# A nanobody against an Aspergillus thioredoxin domain

A methionine, set in a loop and followed directly by a proline, was the landmark of this site on a thioredoxin domain-containing protein from Aspergillus. The surface around it offered a nanobody both side chains to pack against and backbone groups for hydrogen bonding. All structures and binding effects described here were computed, and however reasonable they look, none was measured.

Target sequence: MPVREVNTFQEFQEIINKDTPSVFDFCTDGCSSCKATSPRFEHLAEDIEGPEFYKLNVEKVPDAAHEAGITAMPTFITFKNGAKMDELIGAEPHRLQAFVEGAAKM

Starting nanobody: EVQLQESGGGLVQAGGSLRLSCAASGSTIGDKNVGWYRQAPGKQREVVAVILGASIENYVDSVKGRFTISRDNAKNTVYLQMNSLKPEDTAVYYCNVNIGENPNDREWGKGTLVTVSS

The predicted pose of the binder on its target:
């Protein structure tokens, strides 16, 4: 599935409350590590079925960044039924595939 | 190359306040991600507060409402205002920049000791 951009806090809240696991890539425009990891995330979104895949710019949707407790970028978080199920903080591309595969088993 | 110098620590009674400073040299902080961390004796270093990009502030739950991170780009300095201090805030405090970038780009200062007496 293609990675979809989330542009409002209401949309963020609706997505994280779904029963389907949703994996978010939290980023900003000026984050070079975010730009380096985005192609890998998009590739995994095409290859791995089950989760939905989203990206969110913390400067455009600051309330989501506050609710999610973002402390570094990039940060990847899996949500399900309104709960943070798993989190990958920082640019660790070697761990991203296992992180997404974990979300697919939820 | 960025060099960081923390200052402002000391001994304070519970309920008191301190303001930590992190002066950067060698390069401008700009809109880089910045943060404060702390390490208590026998514990791992933990995040305290961050500014992500230009203005997004986040805090660990235990300090919300008591601590405020800020940045003065004209002075190339990051601050941590610590109010209503508790003995469990006792730690060496460190600042850092480029949080969330490549881990090998992180530089840590020497830290500044904060001791909160009961």
């Amino acid at each position: 599935m293609p990675v979809r951009e989330v542009n409002t806090f209401q949309e963020f809240q609706e997505i994280i409350n779904k029963d389907t696991p949703s994996v978010f890539d939290f980023c900003t425009d000026g984050c070079s590590s975010c730009k380096a990891t985005s192609p890998r995330f998009e590739h995994l979104a095409e290859d791995i079925e089950g989760p939905e895949f989203y990206k969110l710019n913390v400067e455009k949707v600051p309330d989501a960044a506050h609710e999610a407790g973002i402390t570094a970028m990039p940060t990847f978080i899996t949500f399900k039924n309104g709960a943070k199920m798993d989190e990958l903080i920082g640019a660790e591309p070697h761990r991203l595939q296992a992180f997404v595969e974990g979300a697919a088993k939820m | 190359e960025v060099q960081l110098q923390e200052s402002g620590g000391g001994l304070v009674q519970a309920g008191g306040s301190l303001r930590l400073s992190c002066a950067a040299s060698g390069s401008t902080i700009g809109d880089k991600n910045v943060g404060w961390y702390r390490q208590a004796p026998g514990k791992q270093r933990e995040v305290v507060a961050v500014i992500l990009g230009a203005s997004i502030e986040n805090y660990v739950d235990s300090v919300k409402g008591r601590f405020t991170i800020s940045r003065d780009n004209a002075k190339n300095t990051v601050y941590l205002q610590m109010n209503s201090l508790k003995p469990e805030d006792t730690a060496v405090y460190y600042c850092n920049v480029n949080i969330g970038e490549n881990p090998n780009d992180r530089e840590w200062g020497k830290g500044t000791l904060v001791t909160v007496s009961s």

Residues are numbered sequentially along each chain, not by an antibody scheme. In the starting model, the nanobody's CDR2 loop lay along target residues Glu59, Ala65, His66, Ile70 and Thr71, while CDR3 reached the target's Ser32 and Ala72. Each mutant was made from, and compared with, the best design so far, called the working design.

## CDR3 and the approach to the methionine loop

The N102T and P103F mutant was a poorer predicted binder than the start. In CDR3, Asn102 had only grazed the target's Ser33, and Pro103 its Ala91. The mutant could not be placed with confidence. Such faint contacts hardly explained this, although losing proline's rigidity may have mattered.

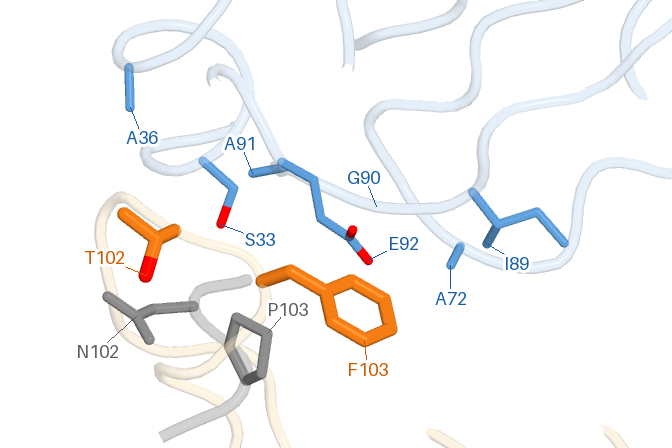
P103F and N102T near target Ser33, Ala91 and Glu92, with old side chains in gray, new ones in orange and target residues in blue. Dashes in these pictures mark polar contacts in a single prediction; the text counts only contacts that most of the models share.

Combining V50G with G100R was predicted to impair binding. Val50 of CDR2 had rested on target Thr71, while Gly100 of CDR3 had skimmed the target's Ala72, Met73 and Pro74. No reliable pose emerged. One change removed a packing side chain and the other added bulk close to the target, so either could have been responsible.

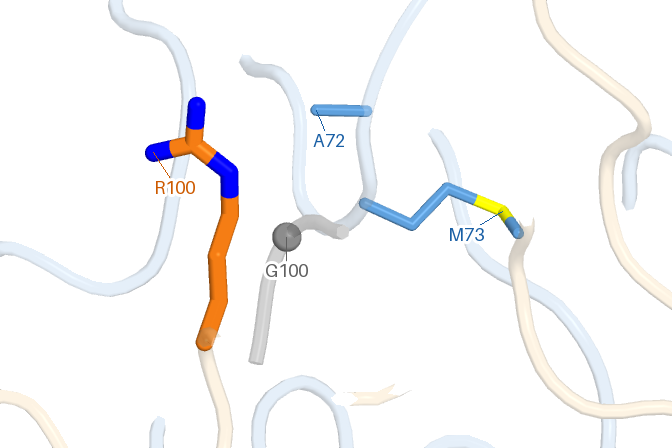
G100R, overlaid on the earlier design's pose, beside target Ala72 and Met73.

## CDR2 along the His66 helix

With G53P and E57K, predicted binding was reduced. The nanobody's Gly53 had brushed target Glu59 and Met73, and its Glu57 had made a backbone hydrogen bond to target His66. The mutant's position was uncertain. Lysine can in principle make the same backbone bond, but it reversed the charge, and proline may have distorted the loop.

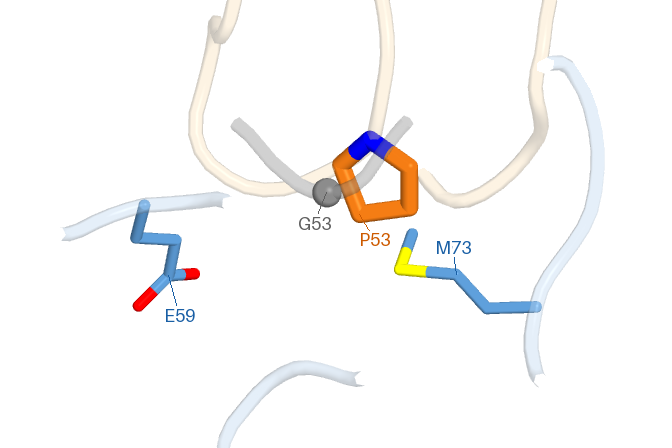
G53P with target Glu59 and Met73.

The E57T and N58R mutant was expected to be a weaker binder. Beside the backbone bond from Glu57, the nanobody's Asn58 had hydrogen-bonded to the backbone of target Ala65 and Ile70 and packed against His66 and Ile70. A long arginine may have fitted poorly where a short amide had sat, but there was no dependable pose to confirm this.

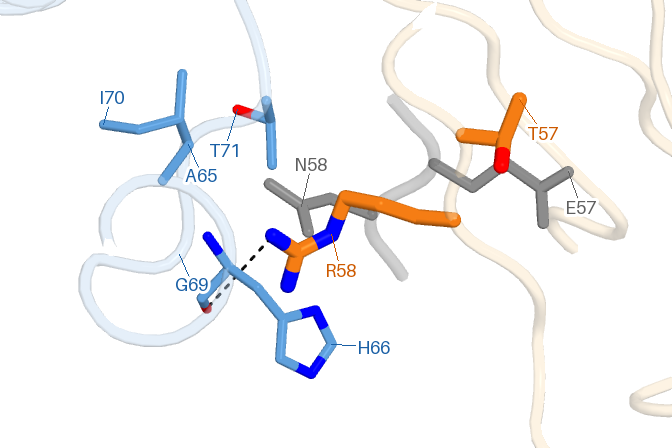
N58R and E57T beside target Ala65, His66 and Ile70.

Together, I56F and N98Q were predicted to improve binding greatly. In CDR2, Ile56 had scarcely reached the target's Val58, Pro62, Ala65 and His66, whereas Phe56 packed against them all. In CDR3, Asn98 had lacked a steady partner, whereas Gln98, longer by a methylene group, hydrogen-bonded to the backbone of target Met73. The nanobody's Leu52 also gained packing on target Ala72, and its Ser55 gained hydrogen bonds to target Glu59.

Both new side chains appeared to bridge gaps that their predecessors had left open, though their contributions could not be separated. This mutant became the working design.

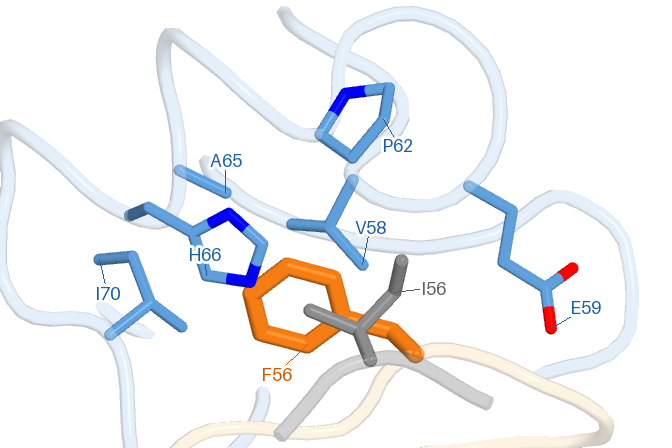
I56F among target Val58, Pro62, Ala65 and His66.

Adding S55T and R106Y gave a better predicted binder. Thr55 in CDR2 kept serine's backbone and side-chain hydrogen bonds to target Glu59, and Tyr106 in CDR3, like the arginine before it, only grazed target Ala72. The nanobody's Pro103 exchanged packing on target Ile89 for Ser33, which its Glu101 ceased to pack against.

These contacts did not clearly explain the gain, though threonine's branched side chain may have steadied the loop. Both changes were carried forward into the working design.

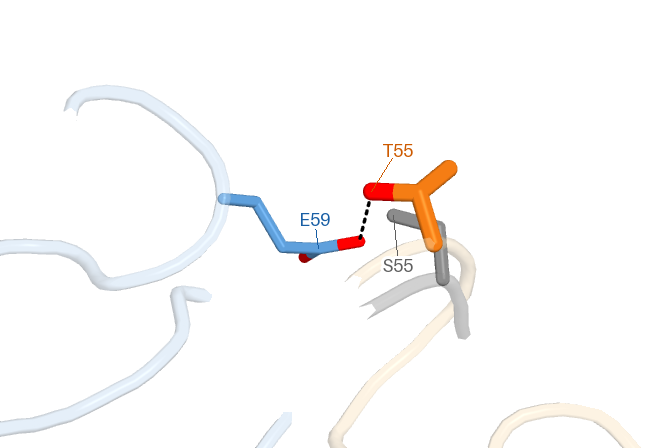
S55T beside target Glu59.

## The packing surface from Val58 to Met73 of the target

The pair N33W and Q98L was predicted to destabilize the complex severely. Asn33 of CDR1 had packed on target Met73, and tryptophan extended that contact to Thr71 and Ala72. The nanobody's Leu98 met target Cys31 but had no amide to bond with the Met73 backbone. The pose shifted and, despite some new contacts, Leu52 of CDR2 lost its packing on target Ile70, Thr71 and Ala72. The added hydrophobic surface apparently did not repay what it displaced.

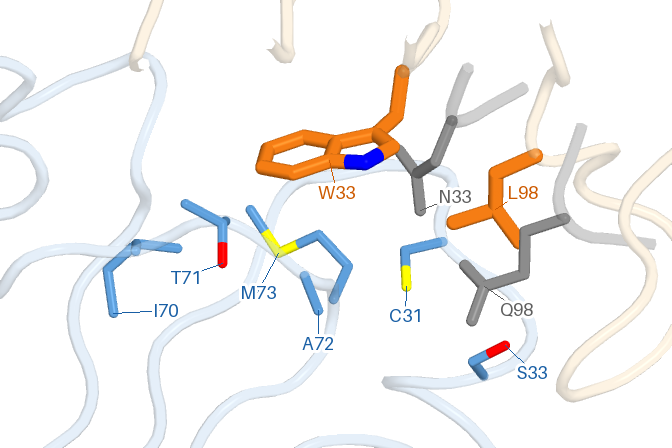
N33W and Q98L with target Cys31, Thr71, Ala72 and Met73.

For N33E with F56I, predicted binding was sharply reduced. The changes put a charge where the nanobody had touched target Met73 and removed the ring that had lain against target Pro62 and His66. Both were plausible penalties, but the mutant had no trustworthy pose in which to examine them.

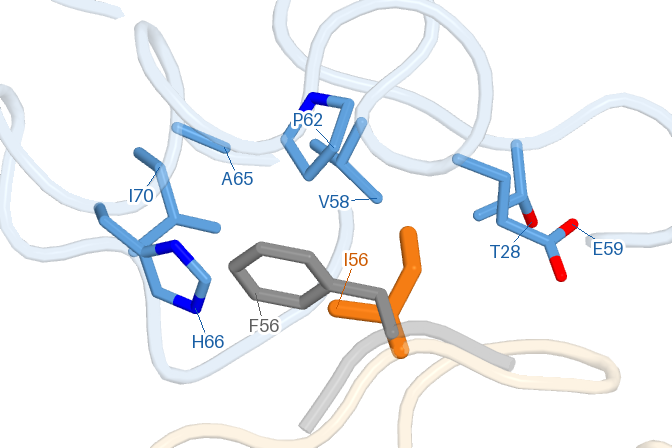
F56I, superimposed on the earlier design's pose, with target Val58, Pro62, Ala65 and His66.

V50L and L52F made a far poorer predicted binder. In CDR2, Leu50 still packed on target Thr71, and Phe52 covered the same target stretch as leucine had, from Ile70 to Met73. The framework residue Val47, however, lost its contact with target Thr71. The larger side chains found no new partners and may have crowded a surface that already fitted closely.

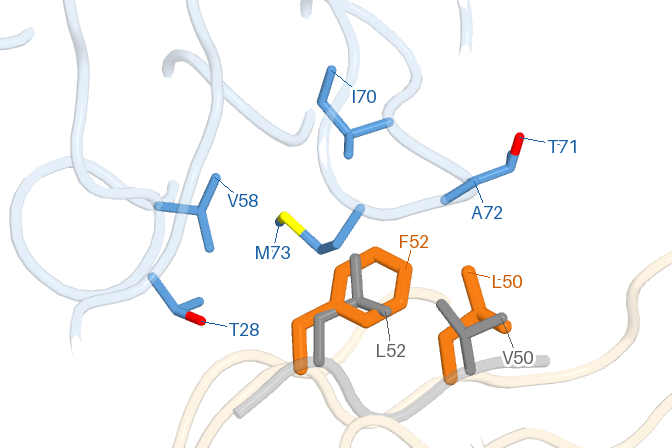
L52F and V50L against target Ile70, Thr71, Ala72 and Met73.

The mutant carrying G53K and F56I was expected to be a much weaker binder. The nanobody's Gly53 had lain just within reach of target Thr28 and Glu59, so a lysine might have paired with the glutamate, but no convincing complex was found. Losing glycine's backbone freedom, the packing of Phe56, or both could have accounted for the result.

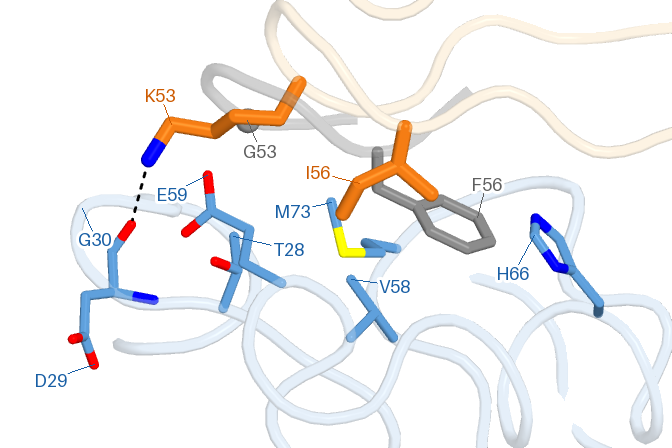
F56I and G53K near target Thr28, Val58, Glu59 and His66.

## The Ser32 helix and its neighbours

E57D together with E101Y was predicted to impair binding. Asp57 of CDR2 preserved the backbone bond to target His66. In CDR3, Glu101 had packed on target Ser32 and Ala36, while tyrosine reached only Ser32. The ring may have followed this helix less well than the flexible glutamate.

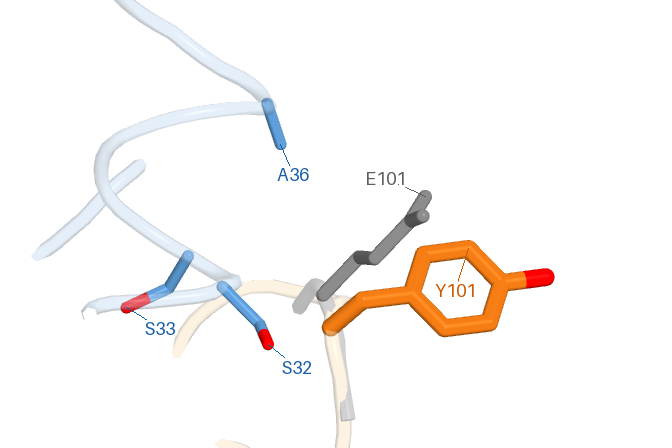
E101Y beside target Ser32, Ser33 and Ala36.

Predicted binding for F56M with P103L was greatly reduced. The nanobody's Met56 retained target Val58, Ala65 and His66 but missed Pro62. Its Leu103 touched target Ala91 in place of proline's partners, Ser33, Pro74 and Gly90. Leu52 and Glu101 of the nanobody also lost target Ala72 and Ala36, respectively. Since both replacements were hydrophobic, the loss suggested that shape mattered.

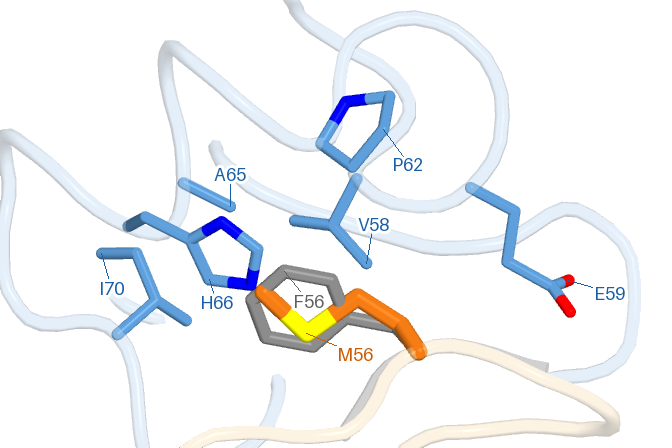
F56M among target Val58, Pro62, Ala65 and His66.

The CDR3 changes E101I and P103S yielded a poorer predicted binder. Ile101 packed on target Ser32 and Ser33 rather than Ser32 and Ala36. Ser103 kept target Gly90 and formed a hydrogen bond to Glu92, but left Ser33 and Pro74. Meanwhile, the nanobody's Gln98 lost its bond to the target's Met73 backbone, a loss that the new bond may have been unable to offset.

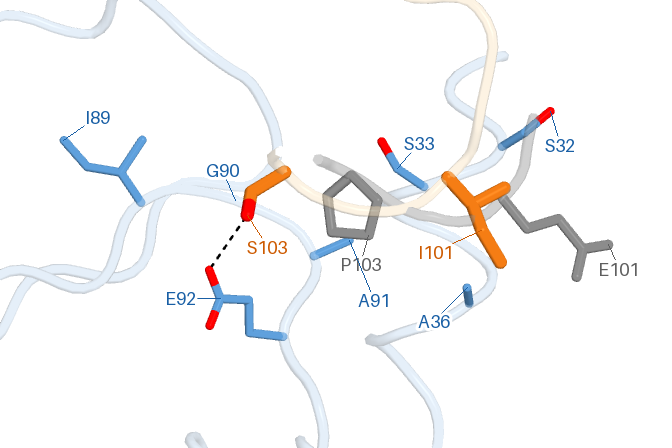
P103S and E101I with target Ser32, Ser33, Gly90 and Glu92.

## The edges around target Glu59 and Glu92

A54P with T55S was predicted to destabilize the complex. In CDR2, Ala54 had made a backbone hydrogen bond to target Glu59, but proline, which has no backbone NH, merely packed there. Ser55 kept its backbone bond to that glutamate without the side-chain bond. The thinning of this network was a likely cause.

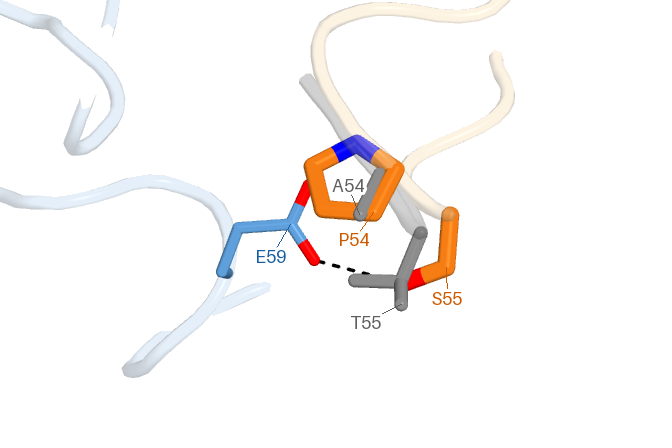
T55S and A54P around target Glu59.

The F56L and Y106E mutant was a far poorer predicted binder. Its placement on the target was unresolved. The nanobody's Tyr106 had made only glancing contact with target Ala72, so the loss of the well-packed Phe56 was the readier explanation, although the new negative charge could also have contributed.

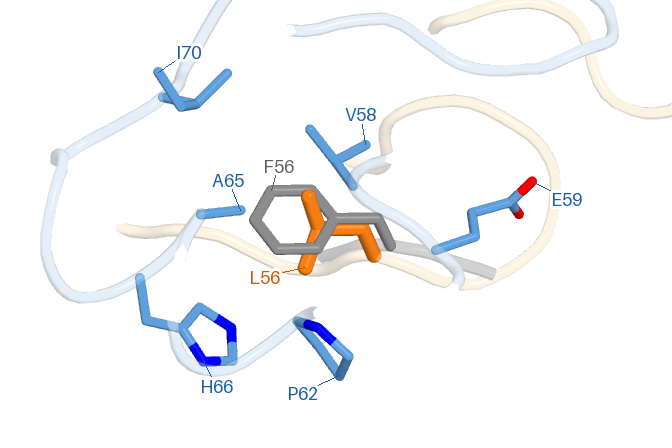
F56L with target Val58, Pro62, Ala65 and His66.

After A54R and N104Q, predicted binding was essentially unchanged. Arg54 of CDR2 kept the backbone bond to target Glu59 that proline had lost, which suggested that the main chain mattered most at this position. In CDR3, Asn104 had brushed target Gly90 and Glu92, and glutamine hydrogen-bonded to the Gly90 backbone. The extra bond brought no evident net benefit, and neither change was kept.

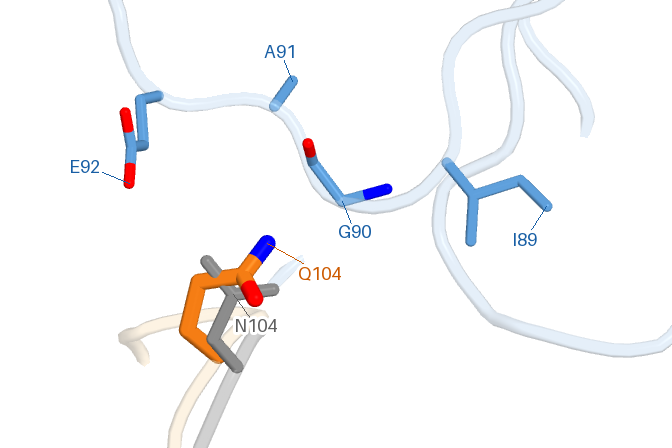
N104Q near target Ile89, Gly90, Ala91 and Glu92.

T55S and Q98D were together predicted to impair binding heavily. This time Ser55 of CDR2 retained both kinds of bond to target Glu59. Asp98 of CDR3, shorter than glutamine and unable to donate a side-chain hydrogen bond, lost the target's Met73 backbone and only grazed Ser33. The nanobody's Glu101 and Pro103 lost target Ala36 and Gly90, respectively, though its Asn104 gained a bond to the backbone of target Ala91. The contacts pointed mainly to position 98, without isolating it.

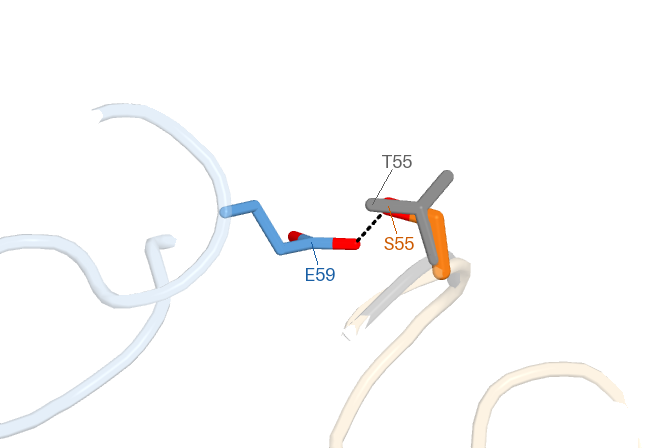
T55S next to target Glu59.

With G53P and Y106F, the nanobody was expected to be a much weaker binder. Its Pro53 touched the target only lightly, as glycine had, and its Phe106 had no steady contact. Elsewhere, target Ile70 lost the nanobody's Leu52 and gained its Phe56, and target Ala36 lost its contact with Glu101 of CDR3. These modest shifts did not explain so large an effect, though proline may have strained CDR2.

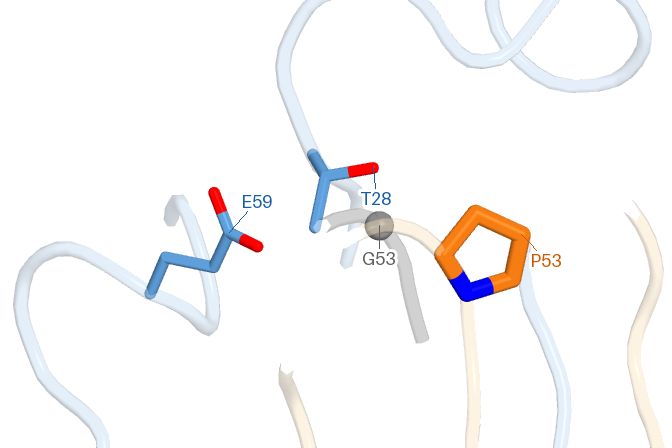
G53P beside target Thr28 and Glu59.

The combination of F56Y and P103R was predicted to destabilize the complex strongly. Tyr56 of CDR2 kept phenylalanine's partners, added target Ile70 and hydrogen-bonded to the backbone of Ala65 and Ile70. Arg103 of CDR3 traded proline's packing for a salt bridge with target Glu92, and the nanobody's Gln98 lost its bond to target Met73. Polar groups must shed water to pair at an interface, so the new bonds may have been worth less than the contacts given up.

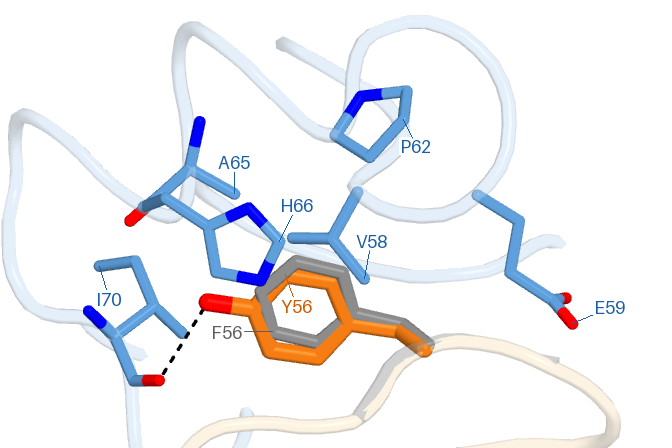
F56Y with target Pro62, Ala65, His66 and Ile70.

## The interface as a whole

The best design overall carried S55T, I56F, N98Q and R106Y. It was a far better predicted binder than the start, and its interface was modelled with confidence.

Final nanobody: EVQLQESGGGLVQAGGSLRLSCAASGSTIGDKNVGWYRQAPGKQREVVAVILGATFENYVDSVKGRFTISRDNAKNTVYLQMNSLKPEDTAVYYCNVQIGENPNDYEWGKGTLVTVSS

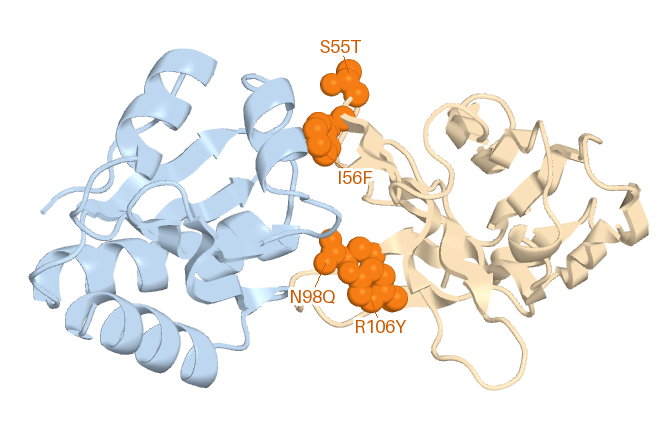
The whole final complex, with the target in pale blue, the nanobody in pale orange and the side chains that differ from the start as orange spheres.

The predictions favored a closely fitted CDR2. Phenylalanine at position 56 covered the target's Val58, Pro62, Ala65 and His66, while the moderately sized Val50 and Leu52, helped by framework Val47, lined the target loop from Ile70 to Met73. Around this packing, the nanobody's backbone at positions 54 and 55 and its Thr55 hydroxyl engaged target Glu59. Its backbone at 57 bonded to target His66, and its Asn58 amide to the backbone of target Ile70.

In the other loops, the predictions favored a small neutral Asn33 against target Met73 and a glutamine at 98, long enough to reach that methionine's backbone. The nanobody's Glu101 and Pro103 supplied packing along the target's Ser32 helix.

Because changes came in pairs, the cautions about single positions remained inferences. The models disfavored mutants that replaced the nanobody's Phe56, Gln98 or Pro103, enlarged positions 50 and 52 together, gave up Gly53, or put proline at 54. Above all, they favored keeping the snug packing and the bond to the target's Met73 backbone over trading them for new hydrogen bonds or a salt bridge at the edge.